# Tuning a minibinder against an Aeromonas DUF4145 protein

A phenylalanine on a loop near the N terminus marks this site on the DUF4145 domain-containing protein from Aeromonas. The rest of the site is largely helical, mixing nonpolar side chains with serines, lysines and arginines.

Target sequence: MNKECNTVFDTDFVSVFGTKIANLYKEAIEYQRVLPDVSLTRFRQILELWCAELAKKNNLNGTDDLTLRDFIDFLYSERIFNRDVKDKLHKVRQFANNAVHANKELSHDTQRNELISTFVKTRSLFSSLLNLITHD

Starting 91-residue minibinder: SKEFKKLLKELINMLSELVELLEKADKKDKKLKKKAIKAYKKFKKINKKFDKIVDDIFSSDDSDSDFDDEELLLEKYEAQDKVEKLFKKLQ

Structure prediction before any mutation:
């Protein structure tokens, strides 16, 4: 009932962007200890869908061929968000991409722990970004 | 780093208190519900500081991780997710 009770729950914030993003976010959290590379892949999908939703809401076309990097830059060039949001989105994108560069010389447990660490950092950075968007 | 770790531990302790209050709360126990809401507002104020620190780290080009305490960060979010579920049962 109290709007203040909902302001720290990033899982509530993402639901305003649709059921598909909310389900991917729940999956990413669910897998974080067992399959953190899957969790990070889901986060890249979340970012892509989020950018697509922003483009749709602002009647922007011609985005289907863009990489996530170019999509974020395009939305910034269209004044959809400011430089701080753009920079934070690029940092989240970079963290989510690090899953593909795991050092294969490390033990499986060490690789998984590094990916878990990367995921929780990615979530923390994205949650702070959501706070900026939903409370301004 | 020591200050961030202390903040994480403080947040985890506040979330643990919230879980205890919310698990005891009955929909008809107005006193206990008010106590849980007050504890949540206090947690929210401290969590705003945490979000600011994460934001400041993200804005810095010093890419060294202050996330040496990744297990504590994970514990914080797992406790926060549990609090969310419990609040939704009361509402």
């Amino acid at each position: 009932m109290n709007k203040e009770c909902n302001t720290v729950f990033d899982t509530d914030f993402v639901s305003v962007f649709g059921t598909k993003i909310a389900n991917l976010y729940k999956e990413a959290i669910e897998y974080q200890r067992v399959l953190p590379d899957v969790s990070l892949t889901r986060f890249r999908q979340i970012l892509e869908l989020w950018c697509a939703e922003l483009a749709k809401k602002n009647n922007l076309n011609g985005t289907d061929d863009l990489t996530l990097r170019d999509f974020i830059d395009f939305l910034y060039s269209e004044r959809i968000f400011n430089r701080d949001v753009k920079d934070k989105l690029h940092k989240v994108r970079q963290f989510a991409n690090n899953a593909v560069h795991a050092n294969k010389e490390l033990s499986h447990d060490t690789q998984r722990n590094e990916l878990i660490s990367t995921f929780v950092k990615t979530r923390s950075l994205f949650s702070s970004l959501l706070n900026l968007i939903t409370h301004d | 780093s020591k200050e961030f770790k202390k903040l994480l531990k403080e947040l985890i302790n506040m979330l643990s208190e919230l879980v205890e209050l919310l698990e005891k709360a009955d929909k008809k126990d107005k006193k206990l519900k008010k106590k849980a809401i007050k504890a949540y507002k206090k947690f929210k104020k401290i969590n705003k500081k945490f979000d600011k620190i994460v934001d400041d780290i993200f804005s810095s080009d010093d890419s060294d991780s202050d996330f040496d305490d990744e297990e504590l960060l994970l514990e914080k979010y797992e406790a926060q997710d549990k609090v969310e579920k419990l609040f939704k049962k009361l509402q």

All structures and binding changes here are computed, and none has been checked by experiment. Every edit is made in the binder, on the best design so far, called the template. The binder meets the target mainly through its helices 2 and 3.

## 1. p.Val54Tyr

Val54, in helix 2, rests against target Ser124. The mutant is a far poorer predicted binder, with no reliable docking arrangement. Tyrosine may be too bulky here.

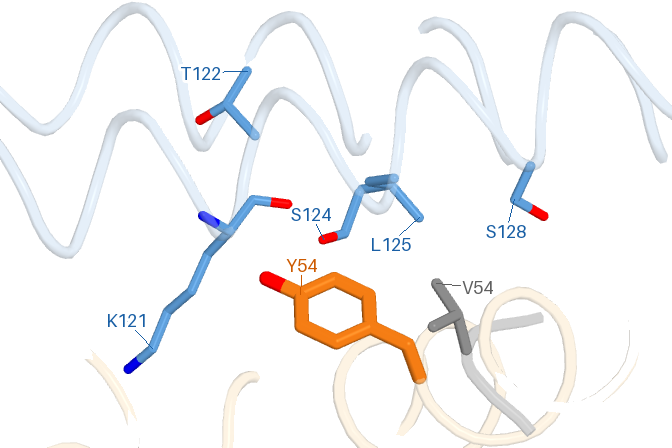
p.Val54Tyr near target Ser124 and Leu125, with the old side chain gray, the new one orange and target residues blue. Dashes in these pictures mark polar contacts in a single prediction; the text goes by what most predictions agree on, which may be fewer bonds.

## 2. p.Lys88Arg

Binder Lys88, in helix 3, forms a salt bridge with target Asp12. The edit is computed to be favorable and joins the template. Arginine keeps the bridge and adds a hydrogen bond to target Thr11, probably because its broad guanidinium group can serve both neighbors.

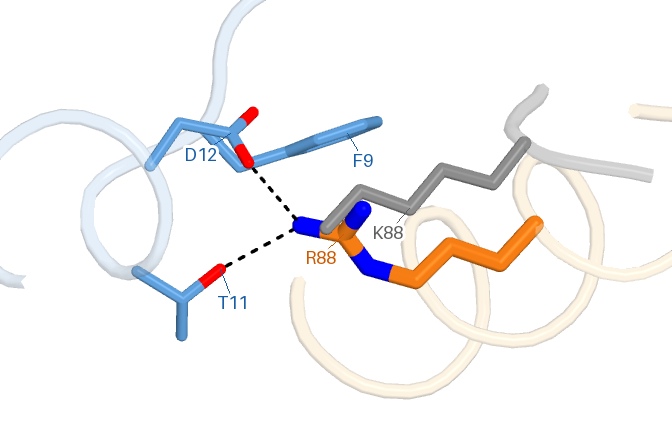
p.Lys88Arg beside target Thr11 and Asp12.

## 3. p.Tyr40Met + p.Val54Leu + p.Leu74Tyr

In helix 2, Tyr40 touches target Thr7 and Phe9 and hydrogen-bonds to the Val8 backbone, while Val54 meets target Ser124 and Leu125. Leu74, in helix 3, lies against target Gln32 and Arg33.

This mutant is a poorer predicted binder. Tyr74 gains a hydrogen bond to target Arg33, but binder Glu71 loses its bridge there, and Met40 lacks the backbone bond. Those losses may outweigh the gain.

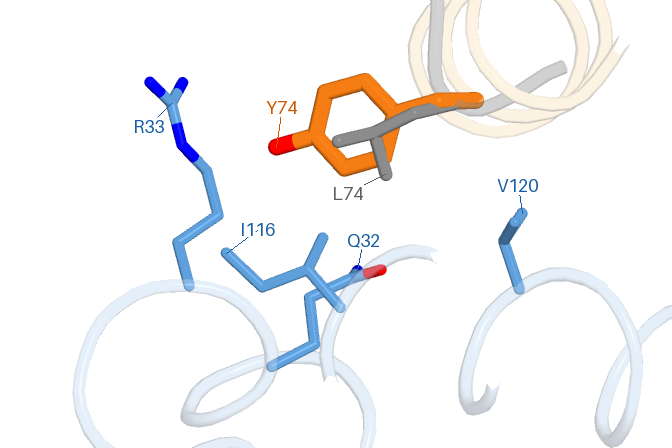
p.Leu74Tyr beside target Gln32 and Arg33.

## 4. p.Phe67Tyr + p.Tyr77Phe

Both positions are in helix 3. Phe67 touches target Lys121, and Tyr77 covers target Val120, Arg123 and Ser124, hydrogen-bonding to the serine.

The pair is computed to be strongly favorable and is carried forward. Tyr67 shifts to target Ser117, Phe77 covers the same patch without the hydrogen bond, and binder Leu74 now reaches target Phe119. Closer nonpolar packing is a plausible cause, though neither edit can be credited alone.

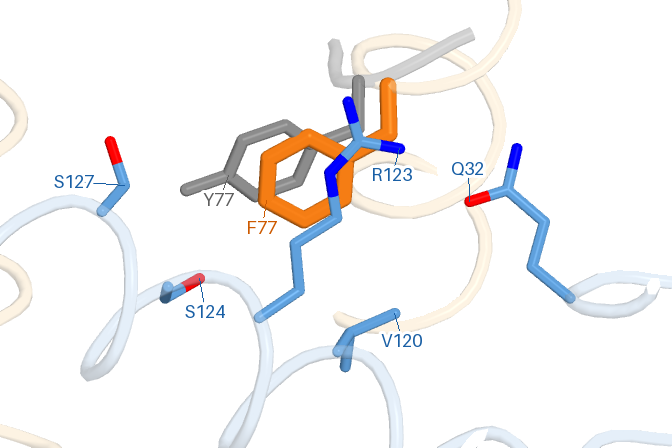
p.Tyr77Phe with target Val120, Arg123 and Ser124.

## 5. p.Tyr67Thr + p.Leu73His

Tyr67 contacts target Ser117, and Leu73 contacts target Val120. Predicted binding is about unchanged, so the template stays. Thr67 has no lasting contact, while His73 keeps target Val120 and hydrogen-bonds to Ser124, perhaps offsetting that loss.

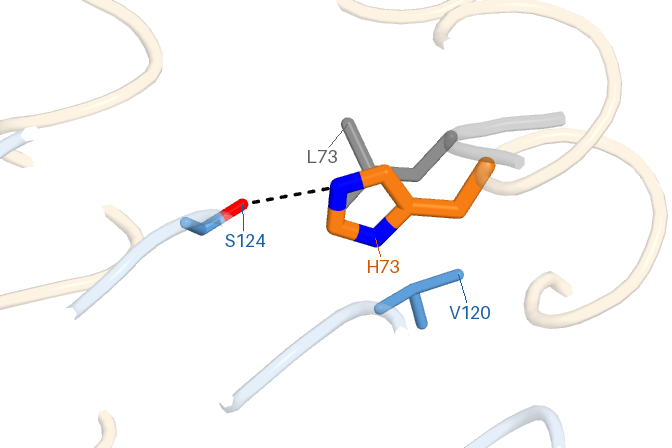
p.Leu73His with target Val120 and Ser124.

## 6. p.Phe77Met + p.Glu78Tyr + p.Gln91Tyr

Phe77 covers the target Val120 patch, Glu78 pairs with target Arg33, and terminal Gln91 grazes target Cys5 and Thr7. The combination is computed to be strongly unfavorable. No dependable complex emerges, possibly because a packed ring and a salt bridge disappear together.

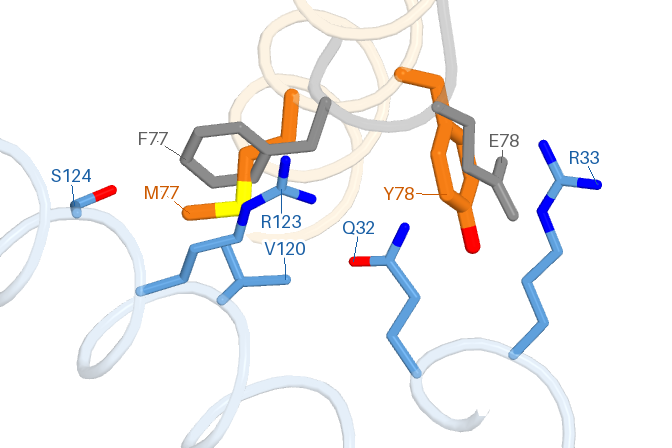
p.Phe77Met + p.Glu78Tyr near target Arg33, Val120 and Arg123.

## 7. p.Asp55Gly + p.Glu70Lys

Asp55, in helix 2, bridges to target Lys88 and hydrogen-bonds to Ser128. Glu70, in helix 3, engages target Ser117 and Val120 and pairs with Lys121.

The result is computed to be roughly neutral and is not kept. Both bridges vanish, and Lys70 lies against target Asn113 and Ser117. The bridges may be dispensable, or new contacts from binder Asp51 may compensate.

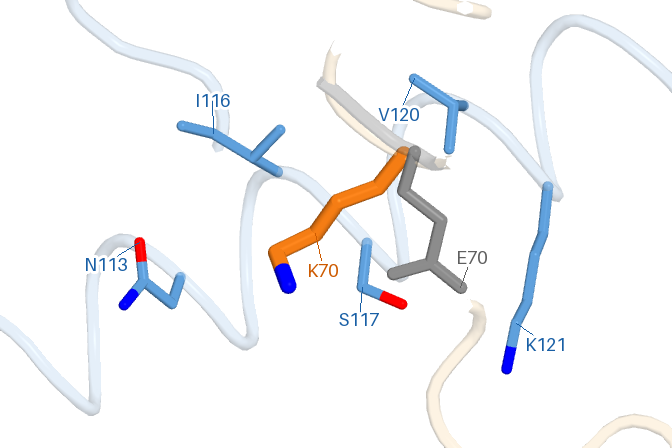
p.Glu70Lys near target Asn113, Ser117 and Lys121.

## 8. p.Glu84Leu

Glu84, in helix 3, touches target Phe9 and hydrogen-bonds to Thr11. Leucine makes a far poorer predicted binder. It still reaches target Phe9, but loses the hydrogen bond and puts a nonpolar group against Asp12, suggesting this spot needs a polar tip.

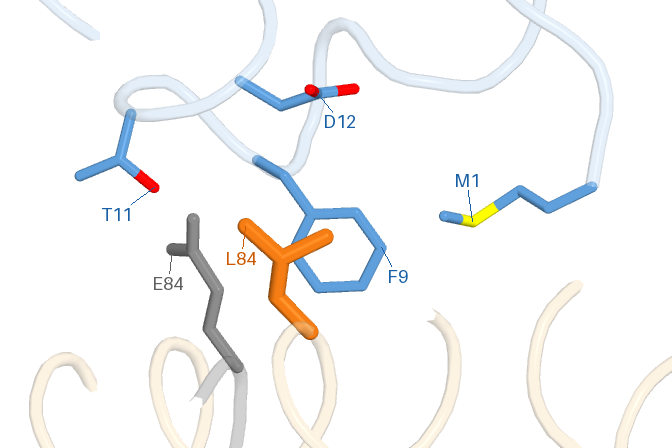
p.Glu84Leu with target Phe9, Thr11 and Asp12.

## 9. p.Leu74Ala

Leu74 now nestles among target Gln32, Arg33, Ile116, Phe119 and Val120. Trimming it is computed to be strongly unfavorable, and the binder cannot be placed with confidence. Alanine probably leaves this hollow unfilled.

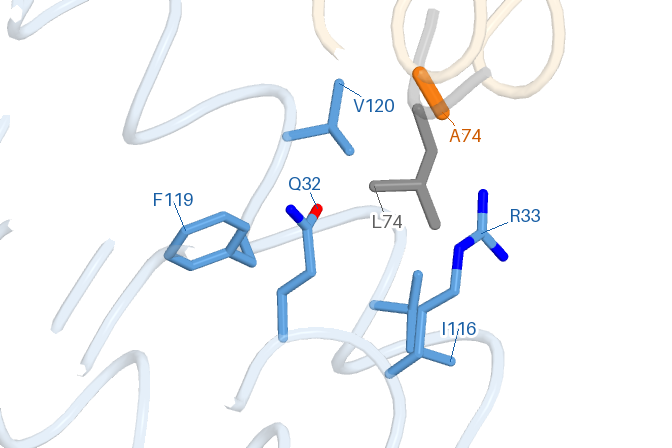
p.Leu74Ala among target Ile116, Phe119 and Val120.

## 10. p.Phe77Ile + p.Phe87His

Phe77 sits over target Val120, Arg123 and Ser124, and Phe87, later in helix 3, meets target Thr7 and Phe9. This is a much poorer predicted binder, lacking a trustworthy bound model. Branched isoleucine and polar histidine may both substitute badly for phenyl rings, but their effects are not separated.

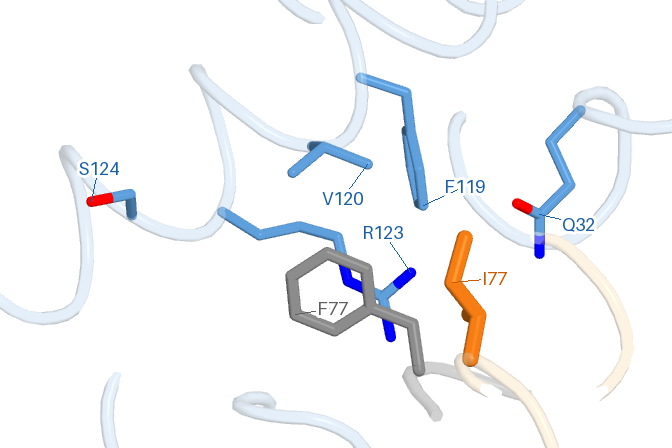
p.Phe77Ile near target Val120 and Arg123.

## 11. p.Lys44Gln + p.Ser63Asp + p.Glu70Lys

Lys44, in helix 2, only brushes target Val8, and loop residue Ser63 has no regular partner. Glu70 hydrogen-bonds to target Ser117 and pairs with Lys121.

The mutant is a better predicted binder and becomes the template. Gln44 hydrogen-bonds to the target Val8 backbone, and Asp63 takes over the bridge to target Lys121. Lys70 keeps the bond to target Ser117 despite the like charge nearby. Since p.Glu70Lys also appeared in neutral mutant 7, the other edits may matter more, though none is isolated.

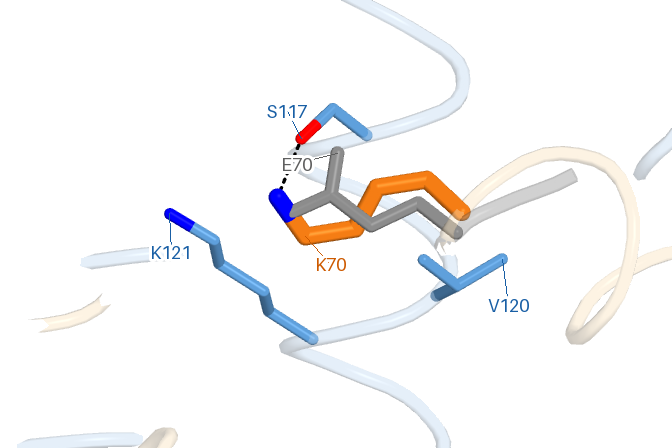
p.Glu70Lys with target Ser117, Val120 and Lys121.

## 12. p.Phe58Gln

Phe58, in helix 2, lies across target Lys121, Ser124 and Leu125. The edit is computed to be strongly unfavorable. Gln58 touches target Phe95, Lys121 and Leu125, but an amide likely suits this largely nonpolar surface less than a ring does. Binder Tyr67 also loses contacts.

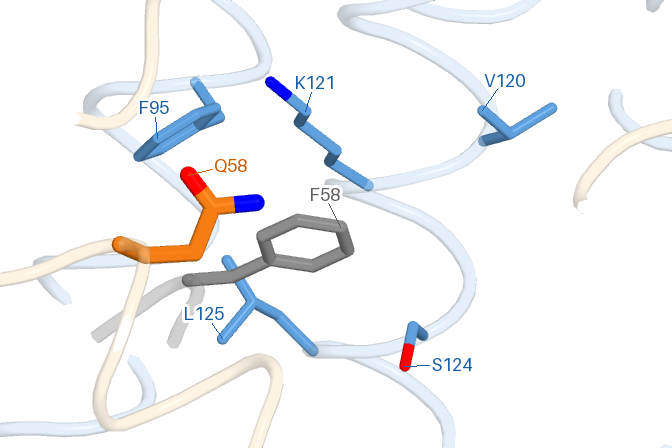
p.Phe58Gln near target Phe95, Lys121 and Leu125.

## 13. p.Leu74Phe

Leu74 occupies the hollow between target Arg33 and Phe119. The mutant is a far poorer predicted binder. Phenylalanine touches the same residues, so its contacts do not explain the drop. Its bulk may displace neighbors, since binder Tyr67 and Asp81 both lose packing.

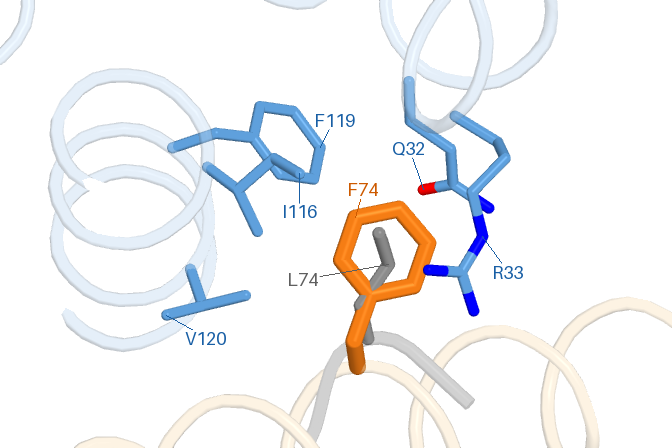
p.Leu74Phe among target Arg33, Ile116 and Phe119.

## 14. p.Ile53Glu + p.Lys70Gln

Ile53, in helix 2, has no persistent target contact, while Lys70 meets target Ser117, Val120 and Lys121. Together the edits are computed to be strongly unfavorable. Gln70 retains only target Ser117, and Glu53 stays off the interface. Either lost packing or a destabilized binder fold could be responsible.

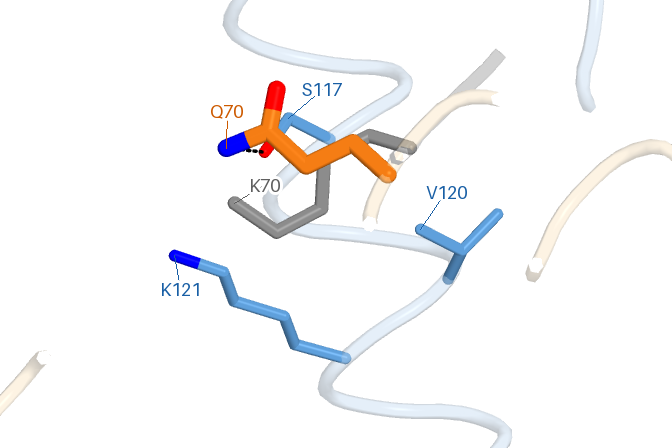
p.Lys70Gln near target Ser117, Val120 and Lys121.

## 15. p.Ile37Lys + p.Asp55Ala

Ile37, in helix 2, touches target Cys5 and Thr7, and Asp55 bonds with target Lys88 and Ser128. Predicted binding hardly moves, and the template stands. Both new side chains merely skim the target, suggesting the original contacts contribute little.

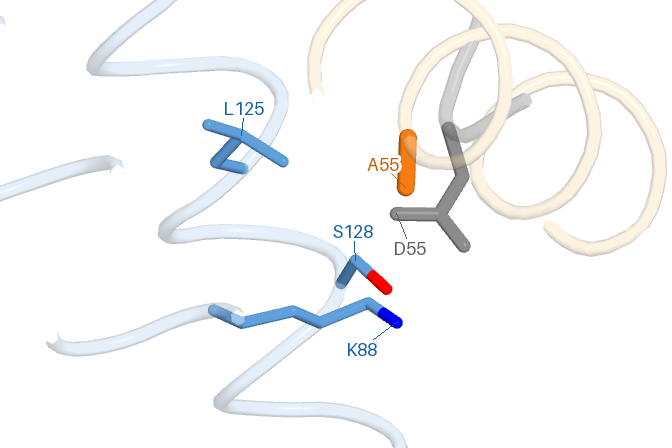
p.Asp55Ala near target Lys88 and Ser128.

## 16. p.Glu78Lys

Glu78 forms a salt bridge with target Arg33. Reversing its charge gives a much poorer predicted binder. Lys78 scarcely reaches the arginine, probably because attraction has become repulsion.

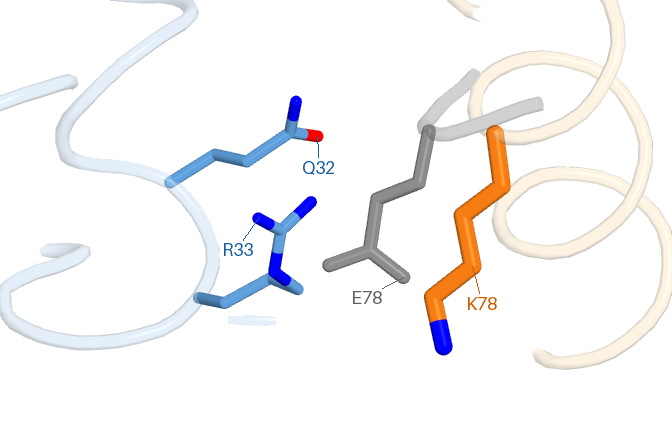
p.Glu78Lys beside target Gln32 and Arg33.

## 17. p.Val54Phe + p.Phe58Met + p.Arg88Pro

Val54 grazes target Ser124, Phe58 covers the target Leu125 patch, and Arg88 holds target Thr11 and Asp12. The set is computed to be strongly unfavorable and yields no convincing complex. Crowding at 54, loss of the ring at 58 and a helix-breaking proline could each contribute.

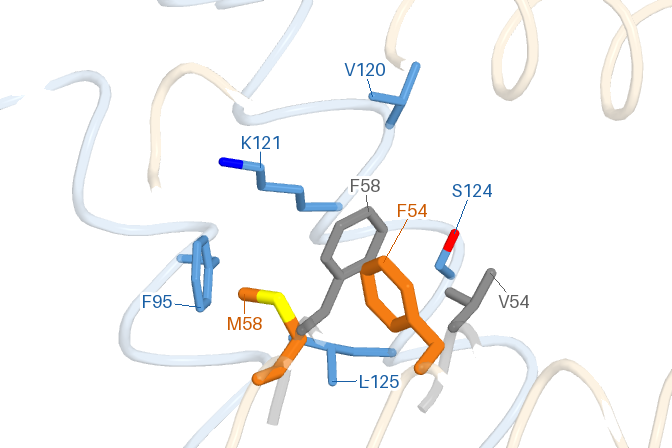
p.Val54Phe + p.Phe58Met near target Ser124 and Leu125.

## 18. p.Lys41Tyr + p.Asp63Lys + p.Leu73Tyr

Lys41, in helix 2, hydrogen-bonds to the target Glu4 backbone, Asp63 pairs with target Lys121, and Leu73 touches target Val120. The mutant is a poorer predicted binder. Tyr41 bonds to the target Asn6 backbone instead, and Tyr73 keeps its partner. The bridge lost at 63 is a likely but unproven cause.

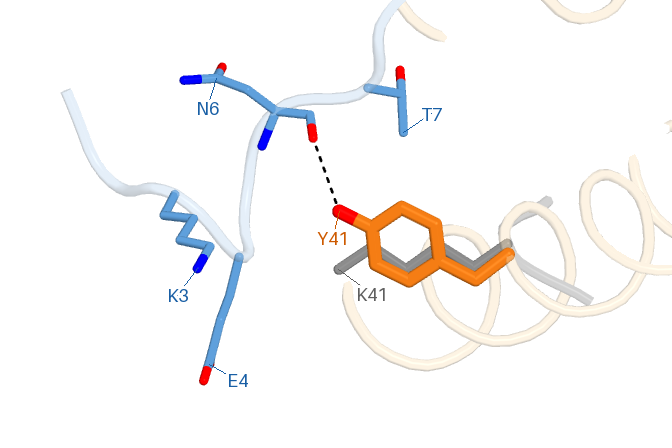
p.Lys41Tyr near target Glu4 and Asn6.

## What this target wants from a binder

The best design is mutant 11, a far better predicted binder than the start. It carries p.Lys44Gln + p.Ser63Asp + p.Phe67Tyr + p.Glu70Lys + p.Tyr77Phe + p.Lys88Arg.

Final sequence: SKEFKKLLKELINMLSELVELLEKADKKDKKLKKKAIKAYKKFQKINKKFDKIVDDIFSSDDDDSDYDDKELLLEKFEAQDKVEKLFRKLQ

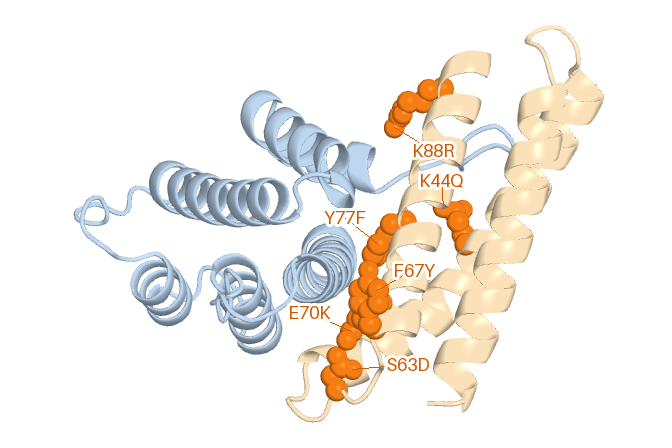
The final complex, with the target pale blue, the binder pale orange and side chains that differ from the start as orange spheres.

The predictions favor a closely fitted nonpolar center: leucine at binder position 74 against target Ile116, Phe119 and Val120, and phenylalanine at 58 over target Leu125. Binder Phe77 and Tyr67 are favored as a pair.

Around that center, they favor acidic side chains facing the target's basic ones, most clearly Glu78 opposite target Arg33, and probably Asp63 opposite target Lys121. Near the target's N terminus, they prefer hydrogen-bonding partners: Glu84 and Arg88 for target Thr11 and, less certainly, Gln44 for the target Val8 backbone. Binder positions 37 and 55 appear tolerant.

The predictions argue against alanine or aromatic rings at 74, bulk at 54, a polar amide at 58, positive charge at 78 and a nonpolar replacement at 84. Removing the ring at 77 also looks risky, although it was only tried alongside other edits.